Researcher: A methionine sits exposed on a helix of our target, a transcriptional regulator, and a 73-residue minibinder is modelled against it.

Target sequence: MPEAPPPAPTGDELLKVLSALGNPHRMRIVAALMESRNYVSALARLIGMGRPLLHMHLQRLEAAGLVAGTLEVAEDGKTVKYFDVTPFFYELTPRVVAQAAATITDTTETDRTAGRSAKEEAK

Starting binder: GYSEEDAYEYLELAMRYDKPDDYSDETVEEIKKELKEFLEENGINGFLSKEELEDVIIAFMEKMAKKYPELKQ

Predicted complex (target, then binder):
């Protein structure tokens, strides 16, 4: 019997997760990493995706907390970043979505203008 | 926000990730020219949020991968 259910996600967290998983390539990447953790060049060959595009997708998944990269030293002394899936779990129901929606901050418009304002002040 | 110049930087960083010599400077500049045309065709001429920038560059690279199979390496 589980000790307690995990806390409900915030609206911003849920949006980030759903946005990251709402792409067929990113779902397939998660599936491939479920089979075996991997580094970007090998994963690119396995999936048949160009390394730059795969890297962009991995960054999106990592920012959402769905995969994690760790630096490892290979036998040849080179550092390699391995990606693996996190043990994420999200329950999606109308109640969870409605509760999450109440906490959304949605900073898209602010992000467009705030970065420009900061740059202008720094000059 | 993120400008057109930030888009070019994001693209180049992704192309150089892990194997920085896979693409020549000439190739990177050619793909940047393609990105400029892509941004204009889609009416993107202001500042973007981080997620908007990422989505735009991802969509662009998906288009380029279909057009130029060598970008699958």
């Amino acid at each position: 019997m589980p000790e307690a259910p995990p806390p409900a996600p915030t609206g911003d967290e849920l949006l980030k997760v759903l946005s990251a998983l709402g792409n067929p390539h990113r779902m397939r990447i998660v599936a491939a990493l479920m089979e075996s953790r991997n580094y970007v060049s090998a994963l690119a060959r396995l999936i048949g995706m160009g390394r730059p595009l795969l890297h962009m997708h991995l960054q999106r998944l990592e920012a959402a907390g769905l995969v994690a990269g760790t630096l490892e030293v290979a036998e040849d002394g080179k550092t390699v970043k391995y990606f693996d899936v996190t043990p994420f779990f999200y329950e999606l129901t109308p109640r969870v979505v409605a509760q999450a929606a109440a906490t959304i901050t949605d900073t898209t418009e602010t992000d467009r203008t705030a970065g420009r304002s900061a740059k202008e002040e720094a000059k | 926000g993120y400008s057109e110049e930030d888009a070019y930087e994001y693209l180049e960083l992704a192309m150089r990730y892990d194997k920085p010599d896979d693409y020549s400077d000439e190739t990177v500049e050619e793909i940047k020219k393609e990105l400029k045309e892509f941004l204009e065709e889609n009416g993107i001429n202001g500042f973007l949020s981080k997620e908007e920038l990422e989505d735009v560059i991802i969509a662009f690279m998906e288009k380029m991968a279909k057009k130029y199979p060598e970008l699958k390496q």

Modeller: That is the target's M56, with P52, L53 and R60 on the same helix. All structures and outcomes here come from computation, not from experimental measurement.

Researcher: D55, in the binder's third helix, forms a salt bridge with target R60. What does D55L do?

Modeller: Predicted affinity decreases sharply, and the binder can no longer be placed reliably. Leucine cannot pair with arginine's positive charge, so the lost bridge is the likely cause.

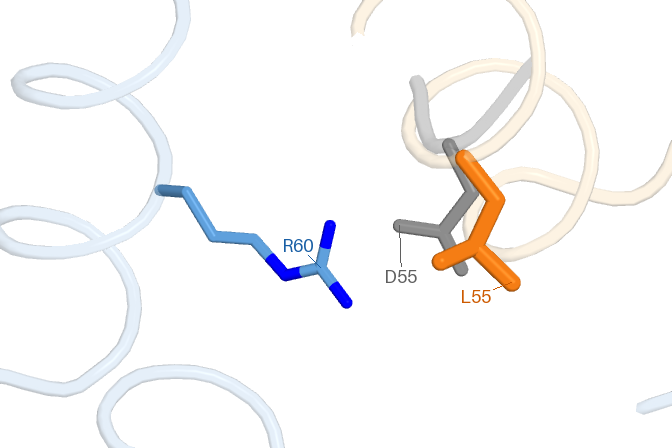
D55L beside target R60, with the old side chain gray, the new one orange and target residues blue. Here and below, any dashes link polar atoms that lie close in one sampled model; only those that persist from model to model count as bonds in the text.

Researcher: Binder L71, in the tail loop, only grazes target G50. How does L71H fare?

Modeller: It scores above the start and becomes the parent sequence, the basis for further edits. The histidine makes no lasting target contact, though binder D22 now lies against target R51. The contacts don't clearly explain the gain.

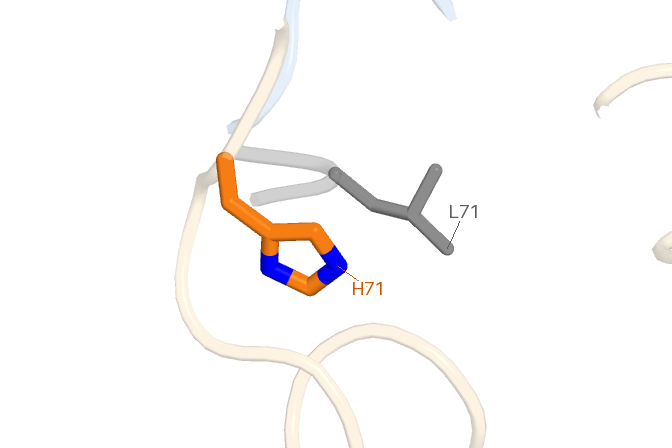
L71H, with no target residue near enough to draw.

Researcher: I58, in the binder's third helix, rests on target M56 and H57. What about I58L?

Modeller: This design scores below the parent sequence, and its placement is uncertain. Leucine has the same size but branches farther from the backbone, which suggests that shape matters here.

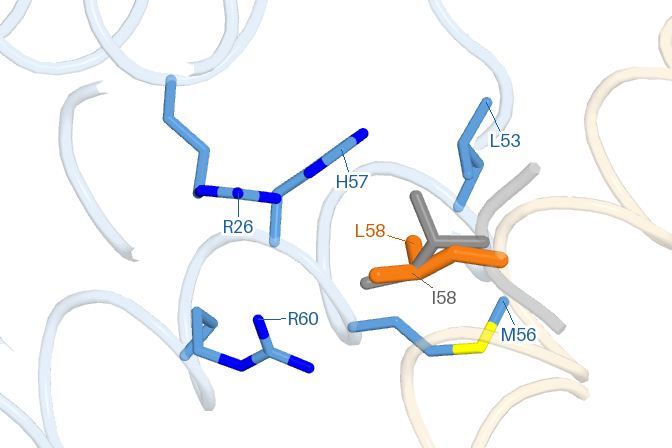
I58L among target R26, L53, M56, H57 and R60.

Researcher: One turn earlier, binder E54 also pairs with target R60. What happens with E54I?

Modeller: Predicted affinity increases, and the edit is kept. Isoleucine lies against target M56 and R60, probably trading an exposed charge pair for nonpolar burial. Binder A14 also gains a backbone hydrogen bond to target R51 and contact with H55, while binder D18 hydrogen-bonds to the backbone of target S41.

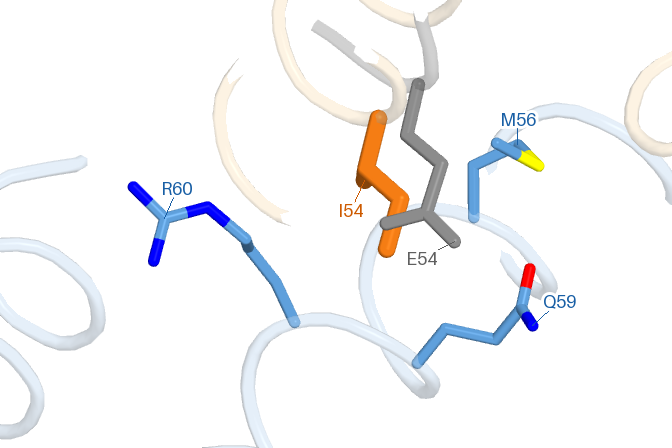
E54I with target M56, Q59 and R60.

Researcher: Besides that backbone bond, A14 in the binder's first helix touches target P52, H55 and M56. How does A14F compare?

Modeller: It is predicted to destabilize the complex severely, leaving no dependable arrangement. An aromatic ring probably cannot fit where a methyl group sits so close to the target.

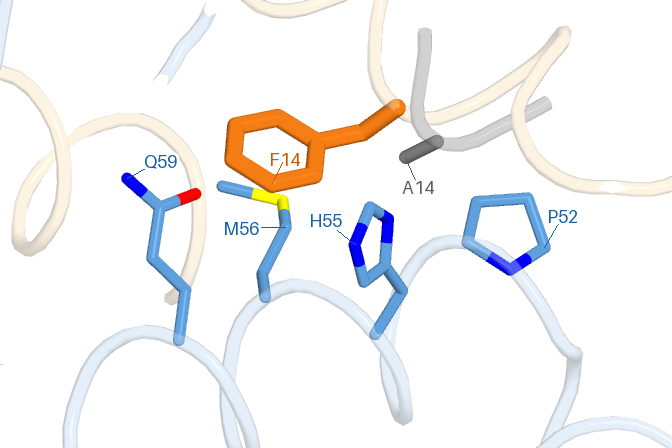
A14F with target P52, H55, M56 and Q59.

Researcher: E51, in the binder's third helix, makes a salt bridge with target K16 and leans on R60. And E51K?

Modeller: That scores far below the parent sequence, with no trustworthy placement. Reversing the charge likely turns attraction into repulsion beside both basic residues.

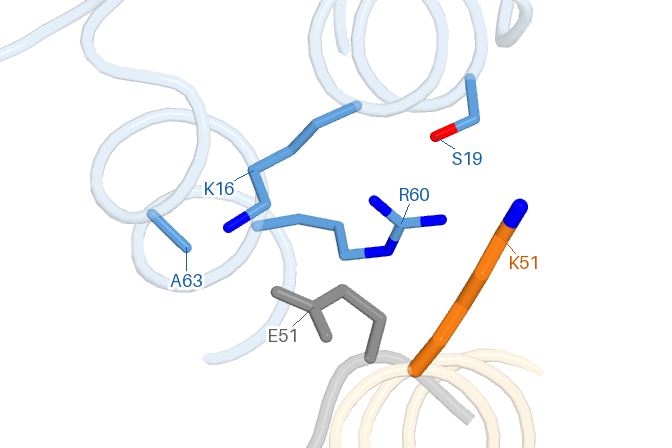
E51K with target K16, S19, R60 and A63.

Researcher: Binder I58 now touches target L53 as well as M56 and H57. What does I58F do?

Modeller: Predicted affinity decreases steeply, and the binding geometry becomes unclear. The ring is probably too bulky. Together with the leucine result, this suggests that being hydrophobic is not enough at this position.

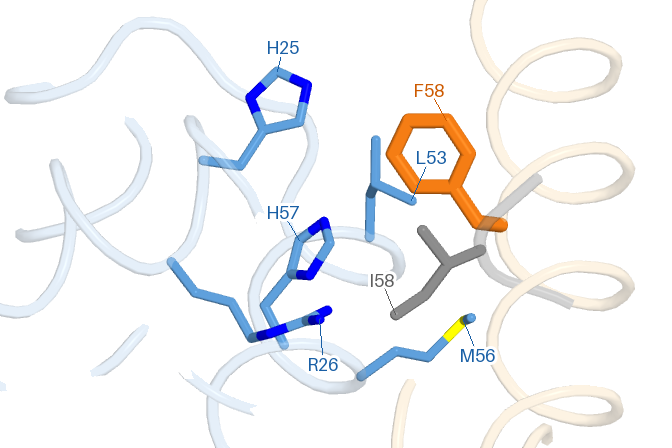
I58F among target H25, R26, L53, M56 and H57.

Researcher: Back at binder A14, against target P52, H55 and M56, what about A14L?

Modeller: The design scores far below the parent sequence and cannot be positioned with confidence. Leucine is smaller and more flexible than phenylalanine, but apparently still too large to let the helices approach.

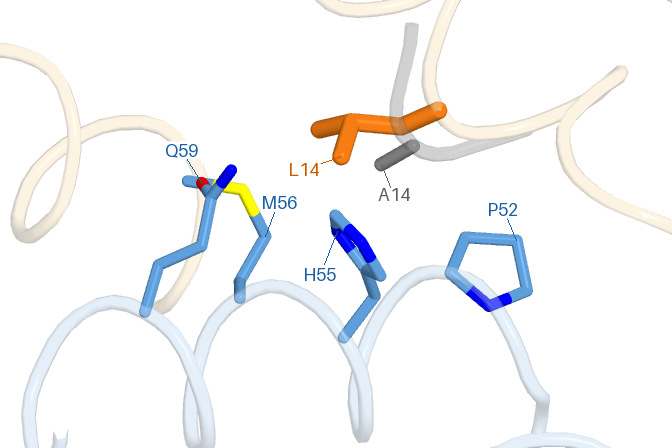
A14L with target P52, H55, M56 and Q59.

Researcher: A65, in the binder's third helix, has no consistent target contact. How does A65E fare?

Modeller: It is predicted to stabilize the complex and joins the parent sequence. Glutamate hydrogen-bonds to the backbone of target G50 and lies along L53, so its reach probably extends the interface. Binder K72 also gains a hydrogen bond to the backbone of target G48, and binder L48 meets target R112.

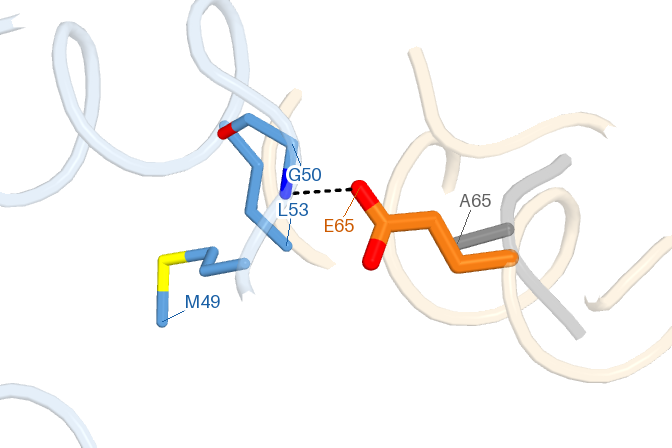
A65E with target M49, G50 and L53.

Researcher: That L48 sits in a binder loop against target T108 and R112. What about L48Y?

Modeller: Predicted affinity is essentially unchanged, so leucine stays. Tyrosine still touches target T108 and exchanges R112 for D111, apparently an even trade.

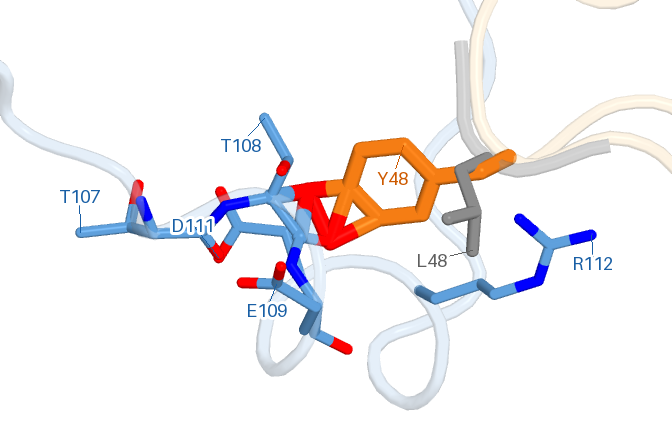
L48Y with target T107, T108, E109, D111 and R112.

Researcher: Binder E65 contacts target L53 and the G50 backbone. What happens with E65S?

Modeller: There is a large decrease in predicted affinity. Serine holds no persistent contact, and binder K72 loses its bond to target G48. Serine can form hydrogen bonds but, like alanine, is probably too short to reach.

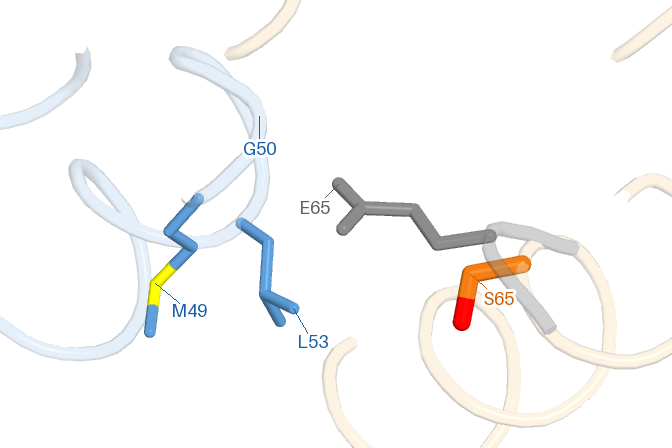
E65S with target M49, G50 and L53.

Researcher: Binder I54 rests against target M56 and R60. How does I54M compare?

Modeller: It scores below the parent sequence. Methionine keeps target M56 but touches Q59 in place of R60. Compact, branched isoleucine seems to fill this spot better than either flexible methionine or charged glutamate.

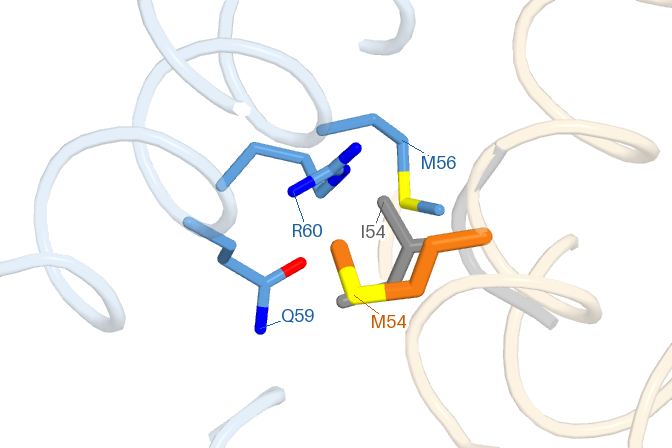
I54M with target M56, Q59 and R60.

Researcher: Y23, in a binder loop, lies against target P52. And Y23F?

Modeller: The two designs score about level, and tyrosine is retained. Phenylalanine meets the same proline, suggesting that the ring supplies the contact and the hydroxyl adds little.

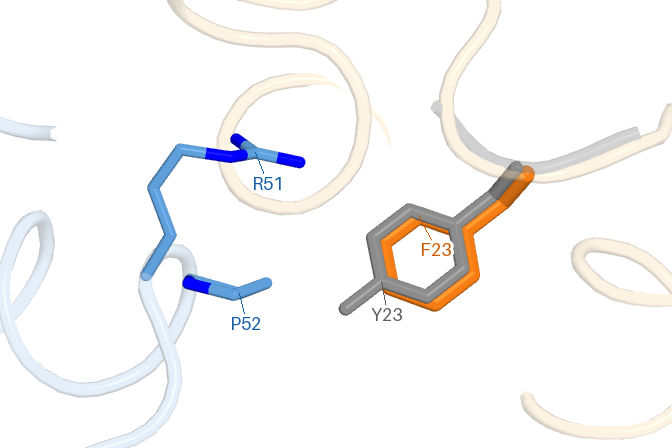
Y23F with target R51 and P52.

Researcher: M15, in the binder's first helix, also touches target P52, and its backbone hydrogen-bonds to R51. What does M15R do?

Modeller: It is predicted to destabilize the complex greatly, and no reliable arrangement emerges. Arginine probably spoils a nonpolar contact while bringing positive charge near target R51.

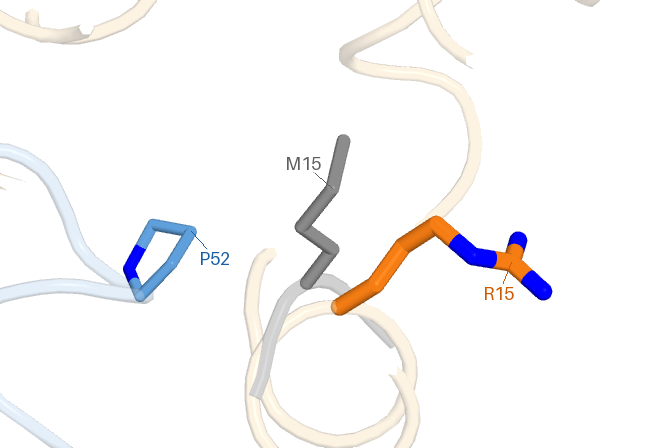
M15R beside target P52.

Researcher: Binder D55 still forms its salt bridge with target R60. What about D55P?

Modeller: Predicted affinity decreases markedly, with the binder's position left in doubt. Like leucine, proline removes the charge, which may explain both results. It may also distort the helix.

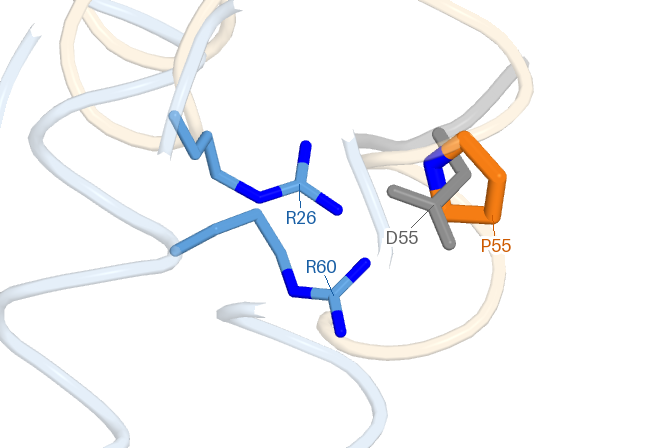
D55P with target R26 and R60.

Researcher: I57, in the binder's third helix, touches target M56. How does I57M fare?

Modeller: It scores above the parent sequence and is carried forward. Methionine keeps that contact, while binder Y10 now lies against target M56 and Q59 and hydrogen-bonds to Q59. The flexible side chain may give the tyrosine room to settle.

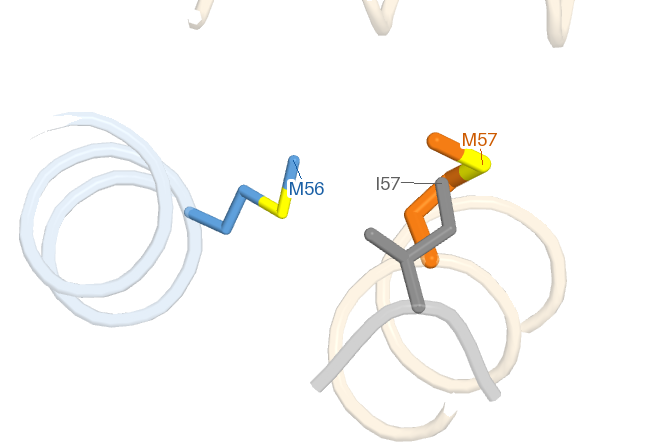
I57M beside target M56.

Researcher: Which design ranks highest overall?

Modeller: The one carrying E54I/I57M/A65E/L71H. It scores far above the start, and its interface is predicted with confidence.

Its sequence: GYSEEDAYEYLELAMRYDKPDDYSDETVEEIKKELKEFLEENGINGFLSKEELIDVMIAFMEKMEKKYPEHKQ

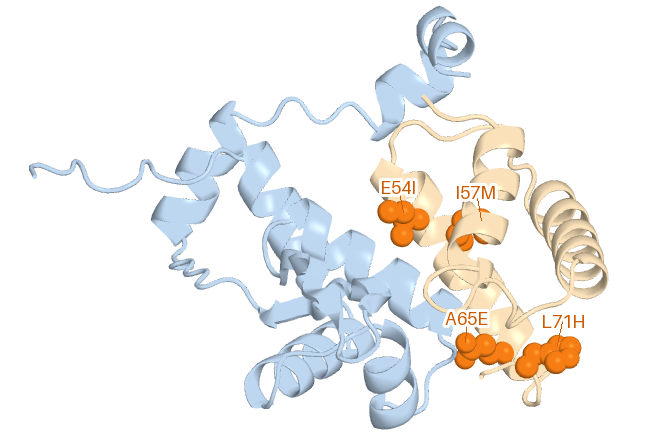
The whole final complex, with the target pale blue, the binder pale orange and side chains that differ from the start as orange spheres.

Researcher: What does this target want from a binder?

Modeller: The predictions favor a closely fitted nonpolar surface over target P52, L53 and M56. On the binder, that means isoleucine at 54 and 58, methionine at 15 and 57, a small alanine at 14 and an aromatic ring at 23. Binder Y10 and M61 also cover this patch, though no edit tests them.

Around the patch, they favor acidic binder residues: E51 for target K16, D55 for target R60, and E65 reaching the backbone of target G50. Histidine is preferred to leucine at binder position 71 for unclear reasons, while 48 accepts leucine or tyrosine.

They argue against bulk at binder position 14, leucine or phenylalanine at 58, methionine at 54, a short side chain at 65, losing the acid at 55, and positive charge at 15 or 51, where the binder faces an already basic surface.